# Fitting a nanobody to a DUF4783 domain

A surface that mixes charged side chains, amides and small hydrophobic patches sets a binder a chemical problem: it has to cover the nonpolar parts while finding partners for the polar groups it takes out of water. The DUF4783 domain-containing protein from Algoriphagus presented such a surface to a nanobody.

Target sequence: MIYLILAAFISLGNPVDEVKVESIDPIVEALDRGSSSELAQYFDSSIQLNLNGKQGSYSSSQAEQVLKEFFRQNPPNSFAVVYSSQKNSRVNSYVGNYQSINRLFKVFLKVNEKDNSIRLYSLEFVAG

Starting nanobody: QVQLVESGGGLVQAGGSLRLSCTASGYTGTFSSMAWYRQAPGKERELVAAIFTNGRAFYADSVKGRFTISRDNTKNTVSLQMDSLKPEDTAVYYCNARQGYSEDELGPSFWGQGTQVTVSS

Modelled complex:
């Protein structure tokens, strides 16, 4: 019912109430801005992080704080997705280029669909 | 050759303000990023603030809310307004600027000579 206008909403700006966004664009934008608080809105209840070899499983609030420090040390100039792959006819894995002030990272992210929304459950930064 | 020259350092009482400025010469393009780093005696150099071409800025937690970075792309100048200064802000402050990025590499970056900031109690 509410999905009759999904495509139109994307072209018109930010939907808030009637529509669930099924795109990773908000996650990409949060990475491009280096915003852990915006990114955390899309975390699953727990998330696997690998920040240049520092690995762990984190709650959403813990991951937000860890990523806040990572973005502070590595402010992004830009982030862009360069590859995606499908599983079961859904795109669930993405690779991007994260250009920070001091380093280039390959970023690997995985999402799942939960309650008609996209949730990030794995995020890895690997220095190039 | 690209050269960065800092100015505006000095001695100031705690709670005071200083404004650092850095101007790049020898480059006709726009730097992809300009930044301020600082190094206190016996400590590693740390990023204080960075600003990108689109005006997006990032700050170390220790200075957020007190320092403001800005840039003028037409003059290749970056500034750091430092308010509510604390003795812990005492350090040599370095300007850094990075040219663009290639597909697989960072572009070259350049450093100024540093300017001393001393905050007395």
């Amino acid at each position: 019912m509410i999905y009759l206008i999904l495509a139109a909403f994307i072209s018109l700006g930010n939907p808030v109430d009637e529509v669930k966004v099924e795109s990773i664009d908000p996650i990409v934008e949060a990475l491009d801005r280096g915003s852990s608080s915006e990114l955390a809105q899309y975390f699953d209840s727990s998330i696997q992080l690998n920040l240049n070899g520092k690995q762990g499983s984190y709650s959403s609030s813990q991951a937000e704080q860890v990523l806040k420090e990572f973005f502070r040390q590595n402010p992004p100039n830009s982030f862009a997705v360069v590859y995606s792959s499908q599983k079961n006819s859904r795109v669930n894995s993405y690779v991007g280029n994260y250009q920070s002030i001091n380093r280039l990272f390959k970023v690997f992210l995985k999402v799942n669909e939960k309650d008609n929304s996209i949730r990030l459950y794995s995020l890895e930064f690997v220095a190039g | 050759q690209v050269q960065l020259v800092e100015s505006g350092g000095g001695l100031v009482q705690a709670g005071g303000s200083l404004r650092l400025s850095c101007t790049a010469s020898g480059y006709t393009g726009t730097f992809s990023s300009m930044a301020w780093y600082r190094q206190a005696p016996g400590k590693e150099r740390e990023l204080v603030a960075a600003i990108f071409t689109n005006g997006r800025a990032f700050y170390a937690d220790s200075v957020k809310g007190r320092f403001t970075i800005s840039r003028d792309n037409t003059k290749n100048t970056v500034s750091l307004q430092m308010d509510s200064l604390k003795p812990e802000d005492t350090a040599v402050y370095y300007c850094n600027a990075r040219q663009g990025y290639s597909e697989d590499e960072l572009g070259p970056s350049f450093w100024g000579q540093g300017t001393q900031v001393t905050v007395s109690s």

Residues are numbered sequentially along each chain, without an antibody numbering scheme. All structures and effects on binding were computational predictions, and none was measured.

## CDR3 and the target's Ile101 loop

Trial 1 put arginine in place of both Ser102 and Glu103 of the binder, and predicted affinity stayed about the same. Ser102 had only grazed target Gln99, and Glu103 had no steady partner. Afterwards the binder's Arg103 grazed Gln99, while Arg102 made no lasting contact. These positions probably lay too far out to matter, and the starting design was kept.

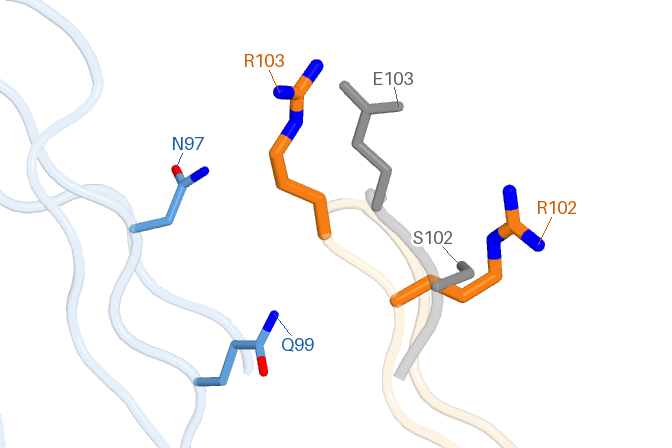
Arginine in place of binder Ser102 and Glu103 near target Asn97 and Gln99, with old side chains gray, new ones orange and target residues blue. The close-ups each come from a single predicted structure, whose polar contacts are dashed; some don't hold up in repeat predictions, and the text doesn't count them.

With lysine in place of Arg98, the binder in trial 2 was predicted to bind more weakly. Arg98 had hydrogen-bonded to the backbone of target Ile101, and the variant could not be placed reliably. Since lysine kept the charge, arginine's reach or flat guanidinium group may have been what counted. Arg98 stayed.

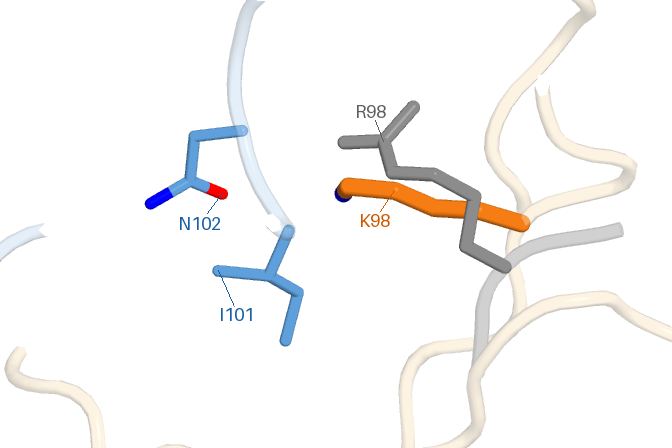
Lysine in place of binder Arg98, beside target Ile101 and Asn102.

## CDR2, target Asp32 and the proline pair

Valine in place of binder Arg56, in trial 3, decreased predicted affinity sharply. The arginine had formed a salt bridge with target Asp32 and a hydrogen bond to its backbone. A short nonpolar side chain can supply neither, which plausibly explains why this discarded variant had no dependable pose.

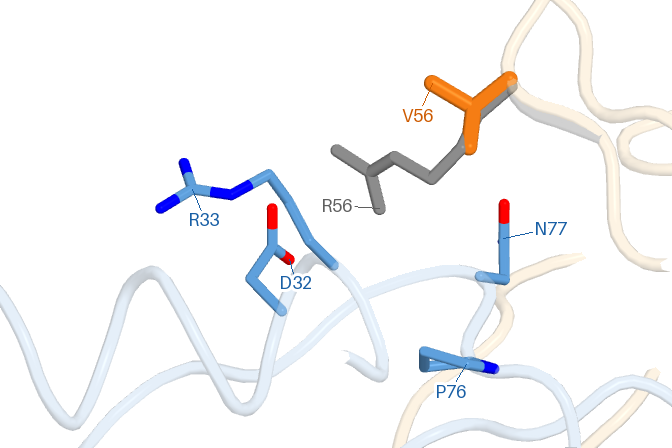
Valine in place of binder Arg56, laid onto the earlier pose near target Asp32 and Asn77.

Trial 4 combined glutamate in place of binder Phe58 with glutamine in place of Leu106, and was predicted to bind far more weakly. Phe58 had rested on target Arg33, Pro75 and Pro76, and Leu106 on target Asn102, Arg103 and Leu104. Making both polar may have spoiled this packing, but the pose was uncertain and their effects could not be separated. Neither was kept.

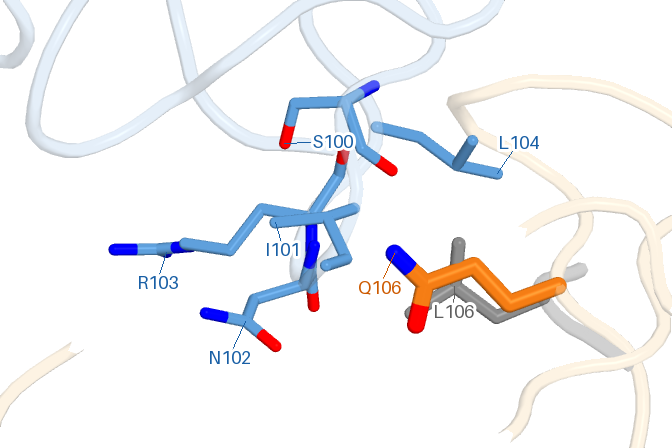
Glutamine in place of binder Leu106, laid onto the earlier pose near target Asn102, Arg103 and Leu104.

In trial 5, the binder took serine in place of Phe52 and leucine in place of Tyr101, and predicted affinity decreased. Phe52 had covered target Pro75, Pro76, Asn77 and Ile101. Tyr101 had lain against target Asn77 and Gln99 and hydrogen-bonded to the Ser100 backbone. Losing either ring could have been responsible. No reliable pose emerged, and both mutations were dropped.

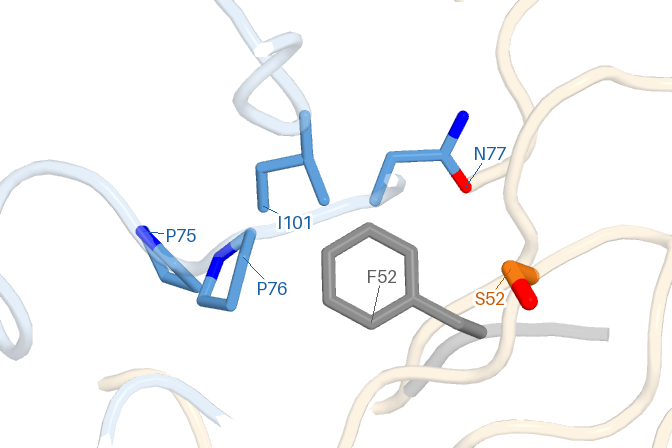
Serine in place of binder Phe52, with target Pro75, Pro76, Asn77 and Ile101.

Arginine in place of binder Phe52, together with lysine in place of Arg98, greatly decreased predicted affinity in trial 6. The variant could not be positioned with confidence and was set aside. Lys98 alone had cost less, suggesting that a charge at position 52 suited the target's prolines and Ile101 poorly.

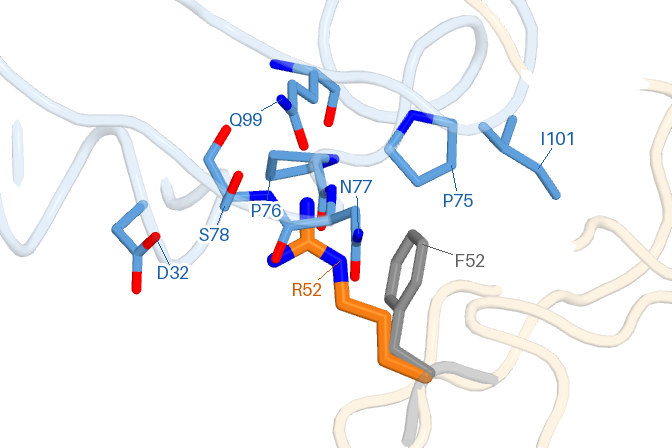
Arginine in place of binder Phe52, laid onto the earlier pose near target Pro76, Asn77 and Ile101.

Trial 7 carried only leucine in place of binder Phe58 and was predicted to bind much more weakly. Aromatic faces stack well on proline rings, and leucine may have fitted target Pro75 and Pro76 less well, although there was no trustworthy pose to show it. Phe58 was retained.

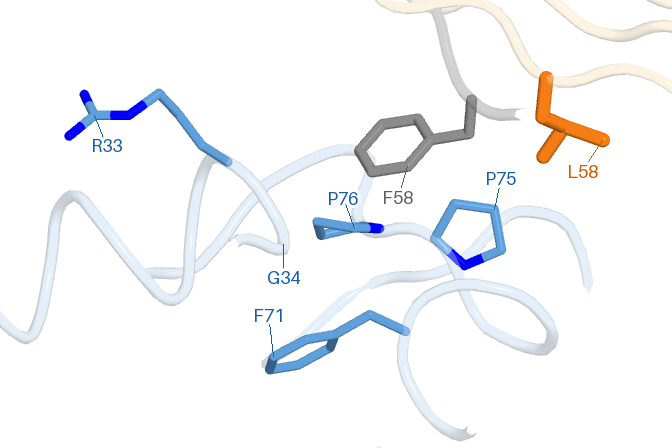
Leucine in place of binder Phe58, near target Arg33, Pro75 and Pro76.

Trial 8 paired arginine in place of binder Phe52 with tryptophan in place of Phe58, and predicted affinity fell steeply. Both side chains over the target's prolines had changed and the pose was unresolved, so tryptophan could not be judged separately. The starting design remained the best design so far.

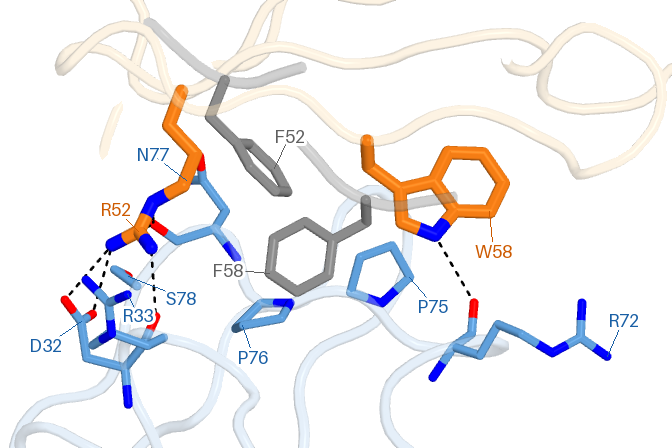
Arginine in place of binder Phe52 and tryptophan in place of Phe58, around target Pro75 and Pro76.

With lysine in place of Arg56 and proline in place of Phe58, the binder in trial 9 was predicted to bind more tightly. Lys56 kept the salt bridge and backbone hydrogen bond to target Asp32, added a bond to the backbone of target Asn77, and lay against both residues. Binder Asn54 also reached that Asn77 backbone. Pro58 touched only target Pro75, and binder Ser33 lost its packing against target Ile101.

The new polar contacts may have outweighed the lost packing, but neither mutation was tested alone. Evidently an aromatic ring at position 58 was not essential in every setting. This became the best design so far.

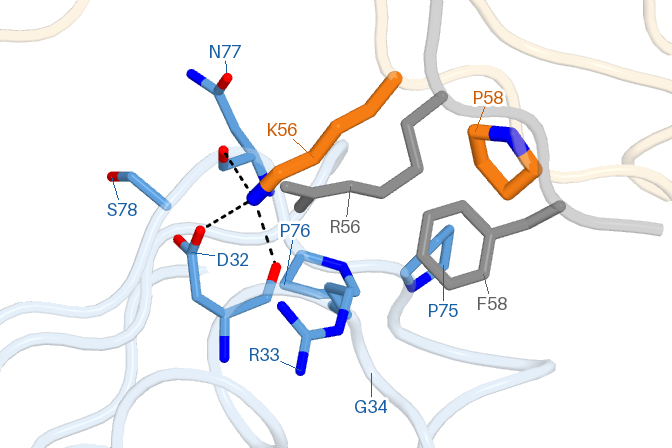
Lysine in place of binder Arg56 and proline in place of Phe58, with target Asp32, Pro75 and Asn77.

Trial 10 gave the binder histidine in place of both Asn54 and Leu106, arginine in place of Lys56 and serine in place of Arg98; predicted affinity decreased. His54 added a hydrogen bond to target Asn77, while Arg56 moved a backbone bond from Asn77 to target Pro76. Ser98 held the target's Ile101 backbone but lost the bond to Asn102, and His106 merely brushed target Leu104. The CDR3 losses may have outweighed the gains, and nothing was carried forward.

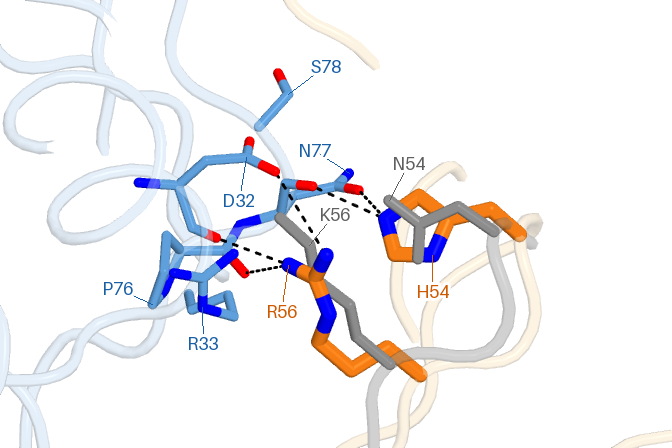
Arginine in place of binder Lys56 and histidine in place of Asn54, near target Asp32, Pro76 and Asn77.

## The three CDRs, from target Arg72 to Leu104

Tyrosine in place of binder Ser32 increased predicted affinity in trial 11. The serine had made no steady contact, whereas the ring reached target Asn77 and Ile101, and the residue hydrogen-bonded to the target's Ser100 backbone. Binder Tyr101 lost its own bond to that backbone, along with its packing. Tyr32 apparently filled this area better, and it was kept.

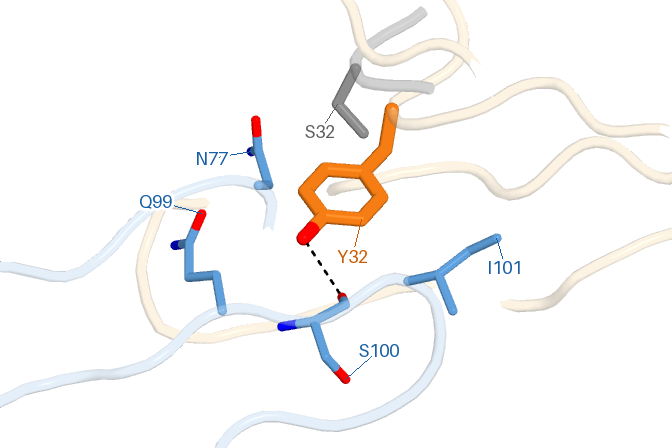
Tyrosine in place of binder Ser32, with target Asn77, Gln99, Ser100 and Ile101.

Trial 12 put alanine in place of binder Ser33, phenylalanine in place of both Pro58 and Tyr101, and proline in place of Leu106, and the result was predicted to bind more tightly. Ala33 settled against target Ile101, and Phe58 spread across target Gly34, Phe71, Arg72, Pro75 and Pro76. Phe101 covered target Gln99, Asn102, Arg103 and Leu104, largely the surface vacated by Leu106, while Pro106 scarcely reached the target. Binder Tyr32 also gained a hydrogen bond to Gln99. Broader packing was a likely cause, though no single mutation could be credited, and all four entered the best design so far.

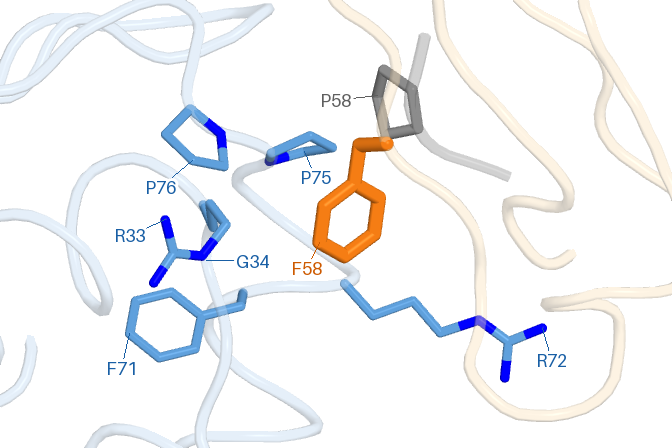
Phenylalanine in place of binder Pro58, with target Gly34, Phe71, Arg72, Pro75 and Pro76.

Histidine in place of binder Arg98 and glycine in place of Asp104 left predicted affinity essentially unchanged in trial 13. His98 lost the backbone hydrogen bond but lay against target Ile101 and Asn102, and Gly104 gave up most of the contact with target Leu104. A flat ring may have stood in for arginine where lysine had not. The pair was not adopted.

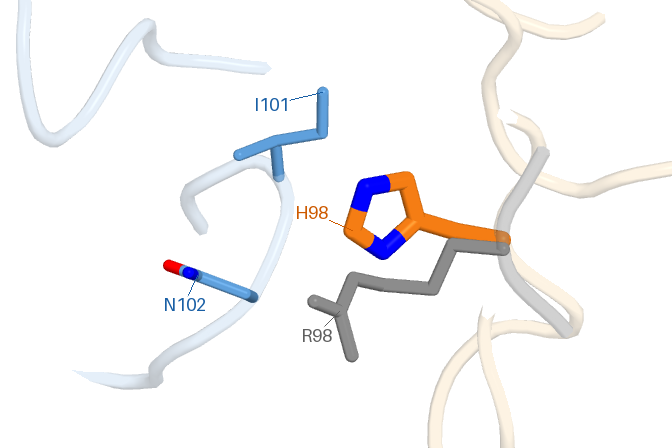
Histidine in place of binder Arg98, beside target Ile101 and Asn102.

In trial 14, the binder received arginine in place of Ala50, tyrosine in place of Phe52, serine in place of Lys56 and histidine in place of Phe101, and was predicted to bind far more weakly. Serine could not preserve the salt bridge to target Asp32, and arginine may have crowded target Ile101. Without a credible pose these remained guesses, and the set was discarded.

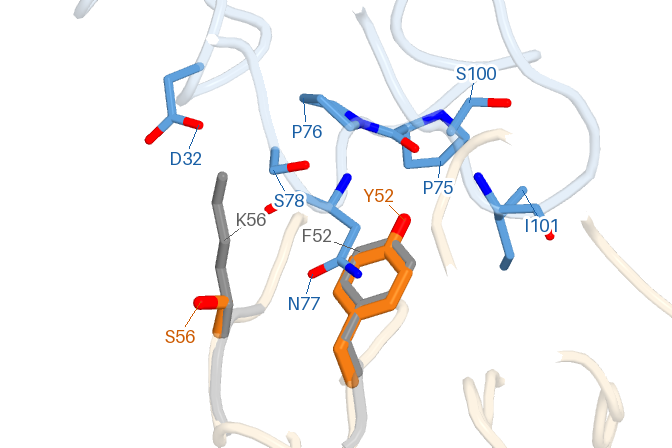
Tyrosine in place of binder Phe52 and serine in place of Lys56, laid onto the earlier pose near target Asp32, Asn77 and Ile101.

Trial 15 used phenylalanine in place of binder Tyr32, aspartate in place of Arg98, and tyrosine in place of both Phe101 and Asp104; predicted affinity dropped markedly. Phe32 kept its packing but, lacking the hydroxyl, lost the hydrogen bonds to target Gln99 and Ser100. Asp98 hardly reached target Ile101, and Tyr104 had no steady partner. New bonds from Tyr101 to the target's Ser100 and Arg103 backbone apparently did not compensate, and none of these mutations was kept.

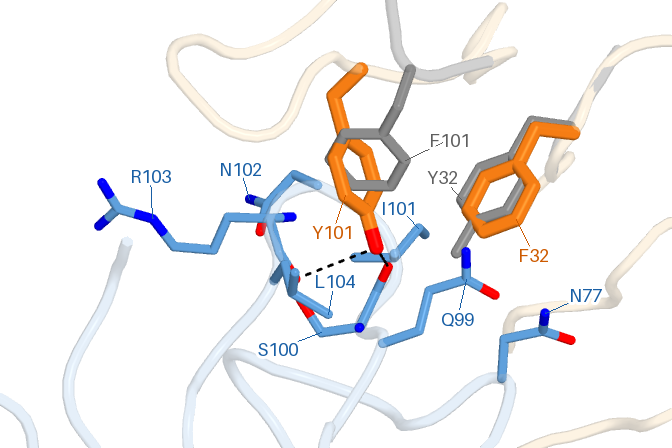
Tyrosine in place of binder Phe101 and phenylalanine in place of Tyr32, along target Gln99 to Leu104.

With arginine in place of Lys56, tyrosine in place of both Phe58 and Phe101, and glutamine in place of Asp104, the binder in trial 16 was predicted to bind much more weakly. Arg56 and Gln104 preserved their predecessors' contacts, but Tyr58 retained only target Pro75. Tyr101 exchanged packing against target Gln99 and Asn102 for backbone hydrogen bonds, and binder Tyr32 lost its bond to Gln99. The added hydroxyls may have displaced well-seated rings, and the variant was dropped.

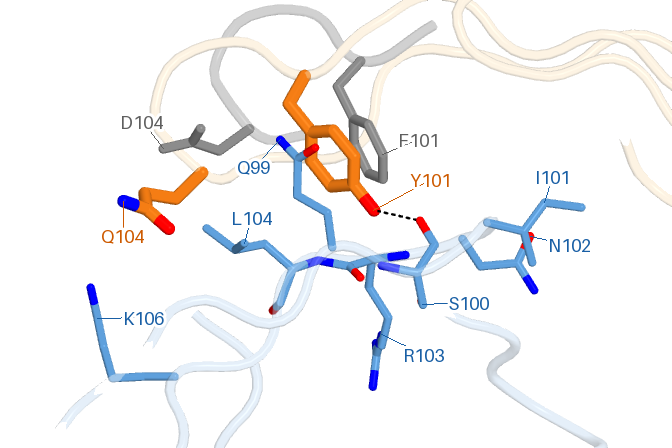
Tyrosine in place of binder Phe101 and glutamine in place of Asp104, near target Ser100, Arg103 and Leu104.

Histidine in place of binder Phe101, alone in trial 17, caused a large decrease in predicted affinity. Phe101 had covered target Gln99 and Asn102 through Leu104, whereas histidine found no lasting contact. The whole binder shifted, its Ala60 leaving target Arg72 and its Asp104 leaving target Leu104. With binder Leu106 already gone, this patch probably depended on the hydrophobic ring, so Phe101 stayed.

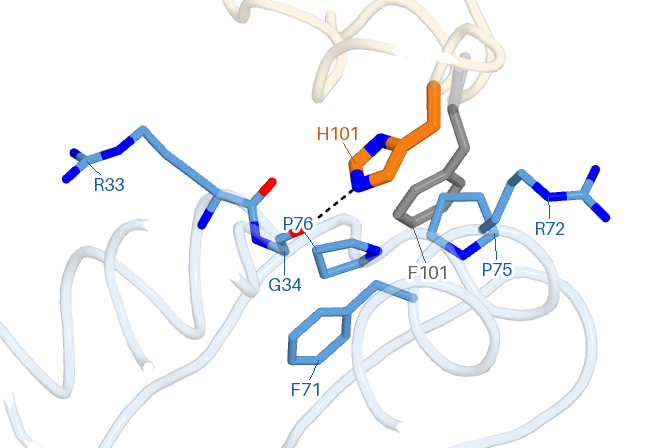
Histidine in place of binder Phe101, with the old binder laid onto the new pose and target Phe71, Arg72, Pro75 and Pro76 drawn.

## The whole interface

The best design overall came from trial 12 and was predicted to bind far more tightly than the start, with a confidently modelled interface. It differed from the starting nanobody by Tyr32, Ala33, Lys56, Phe101 and Pro106.

Final nanobody: QVQLVESGGGLVQAGGSLRLSCTASGYTGTFYAMAWYRQAPGKERELVAAIFTNGKAFYADSVKGRFTISRDNTKNTVSLQMDSLKPEDTAVYYCNARQGFSEDEPGPSFWGQGTQVTVSS

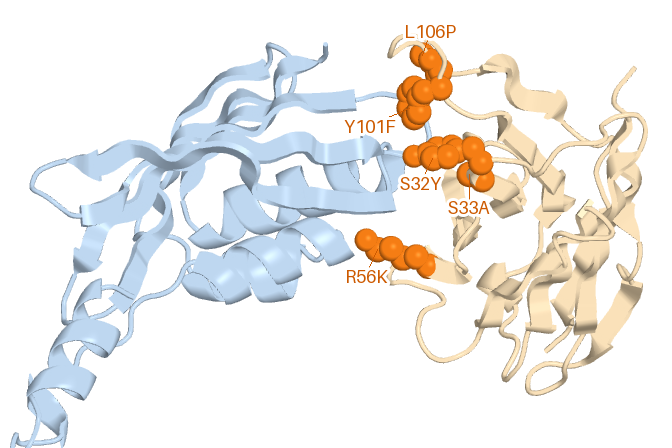
The final complex, with the target pale blue, the binder pale orange and side chains that differ from the start as orange spheres.

The predictions favored aromatic packing bordered by polar anchors. On the binder, that meant tyrosine at 32 bonding to target Gln99 and Ser100, phenylalanines at 52 and 58 around the target's proline pair, and phenylalanine at 101 against target Asn102 to Leu104. Position 56 suited a long positive side chain facing target Asp32, and position 98 suited arginine, or perhaps histidine, beside target Ile101. Small Ala33 fitted against that same isoleucine, and framework Glu46 paired with target Arg72.

The clearest things to avoid, each predicted to weaken binding on its own, were valine at 56, leucine at 58, lysine at 98 and histidine at 101. Replacing Phe52, or adding hydroxyls to Phe58 and Phe101, was disfavored only in combination with other mutations. Extra hydrogen bonds were not reliably favored when they came at the cost of existing packing.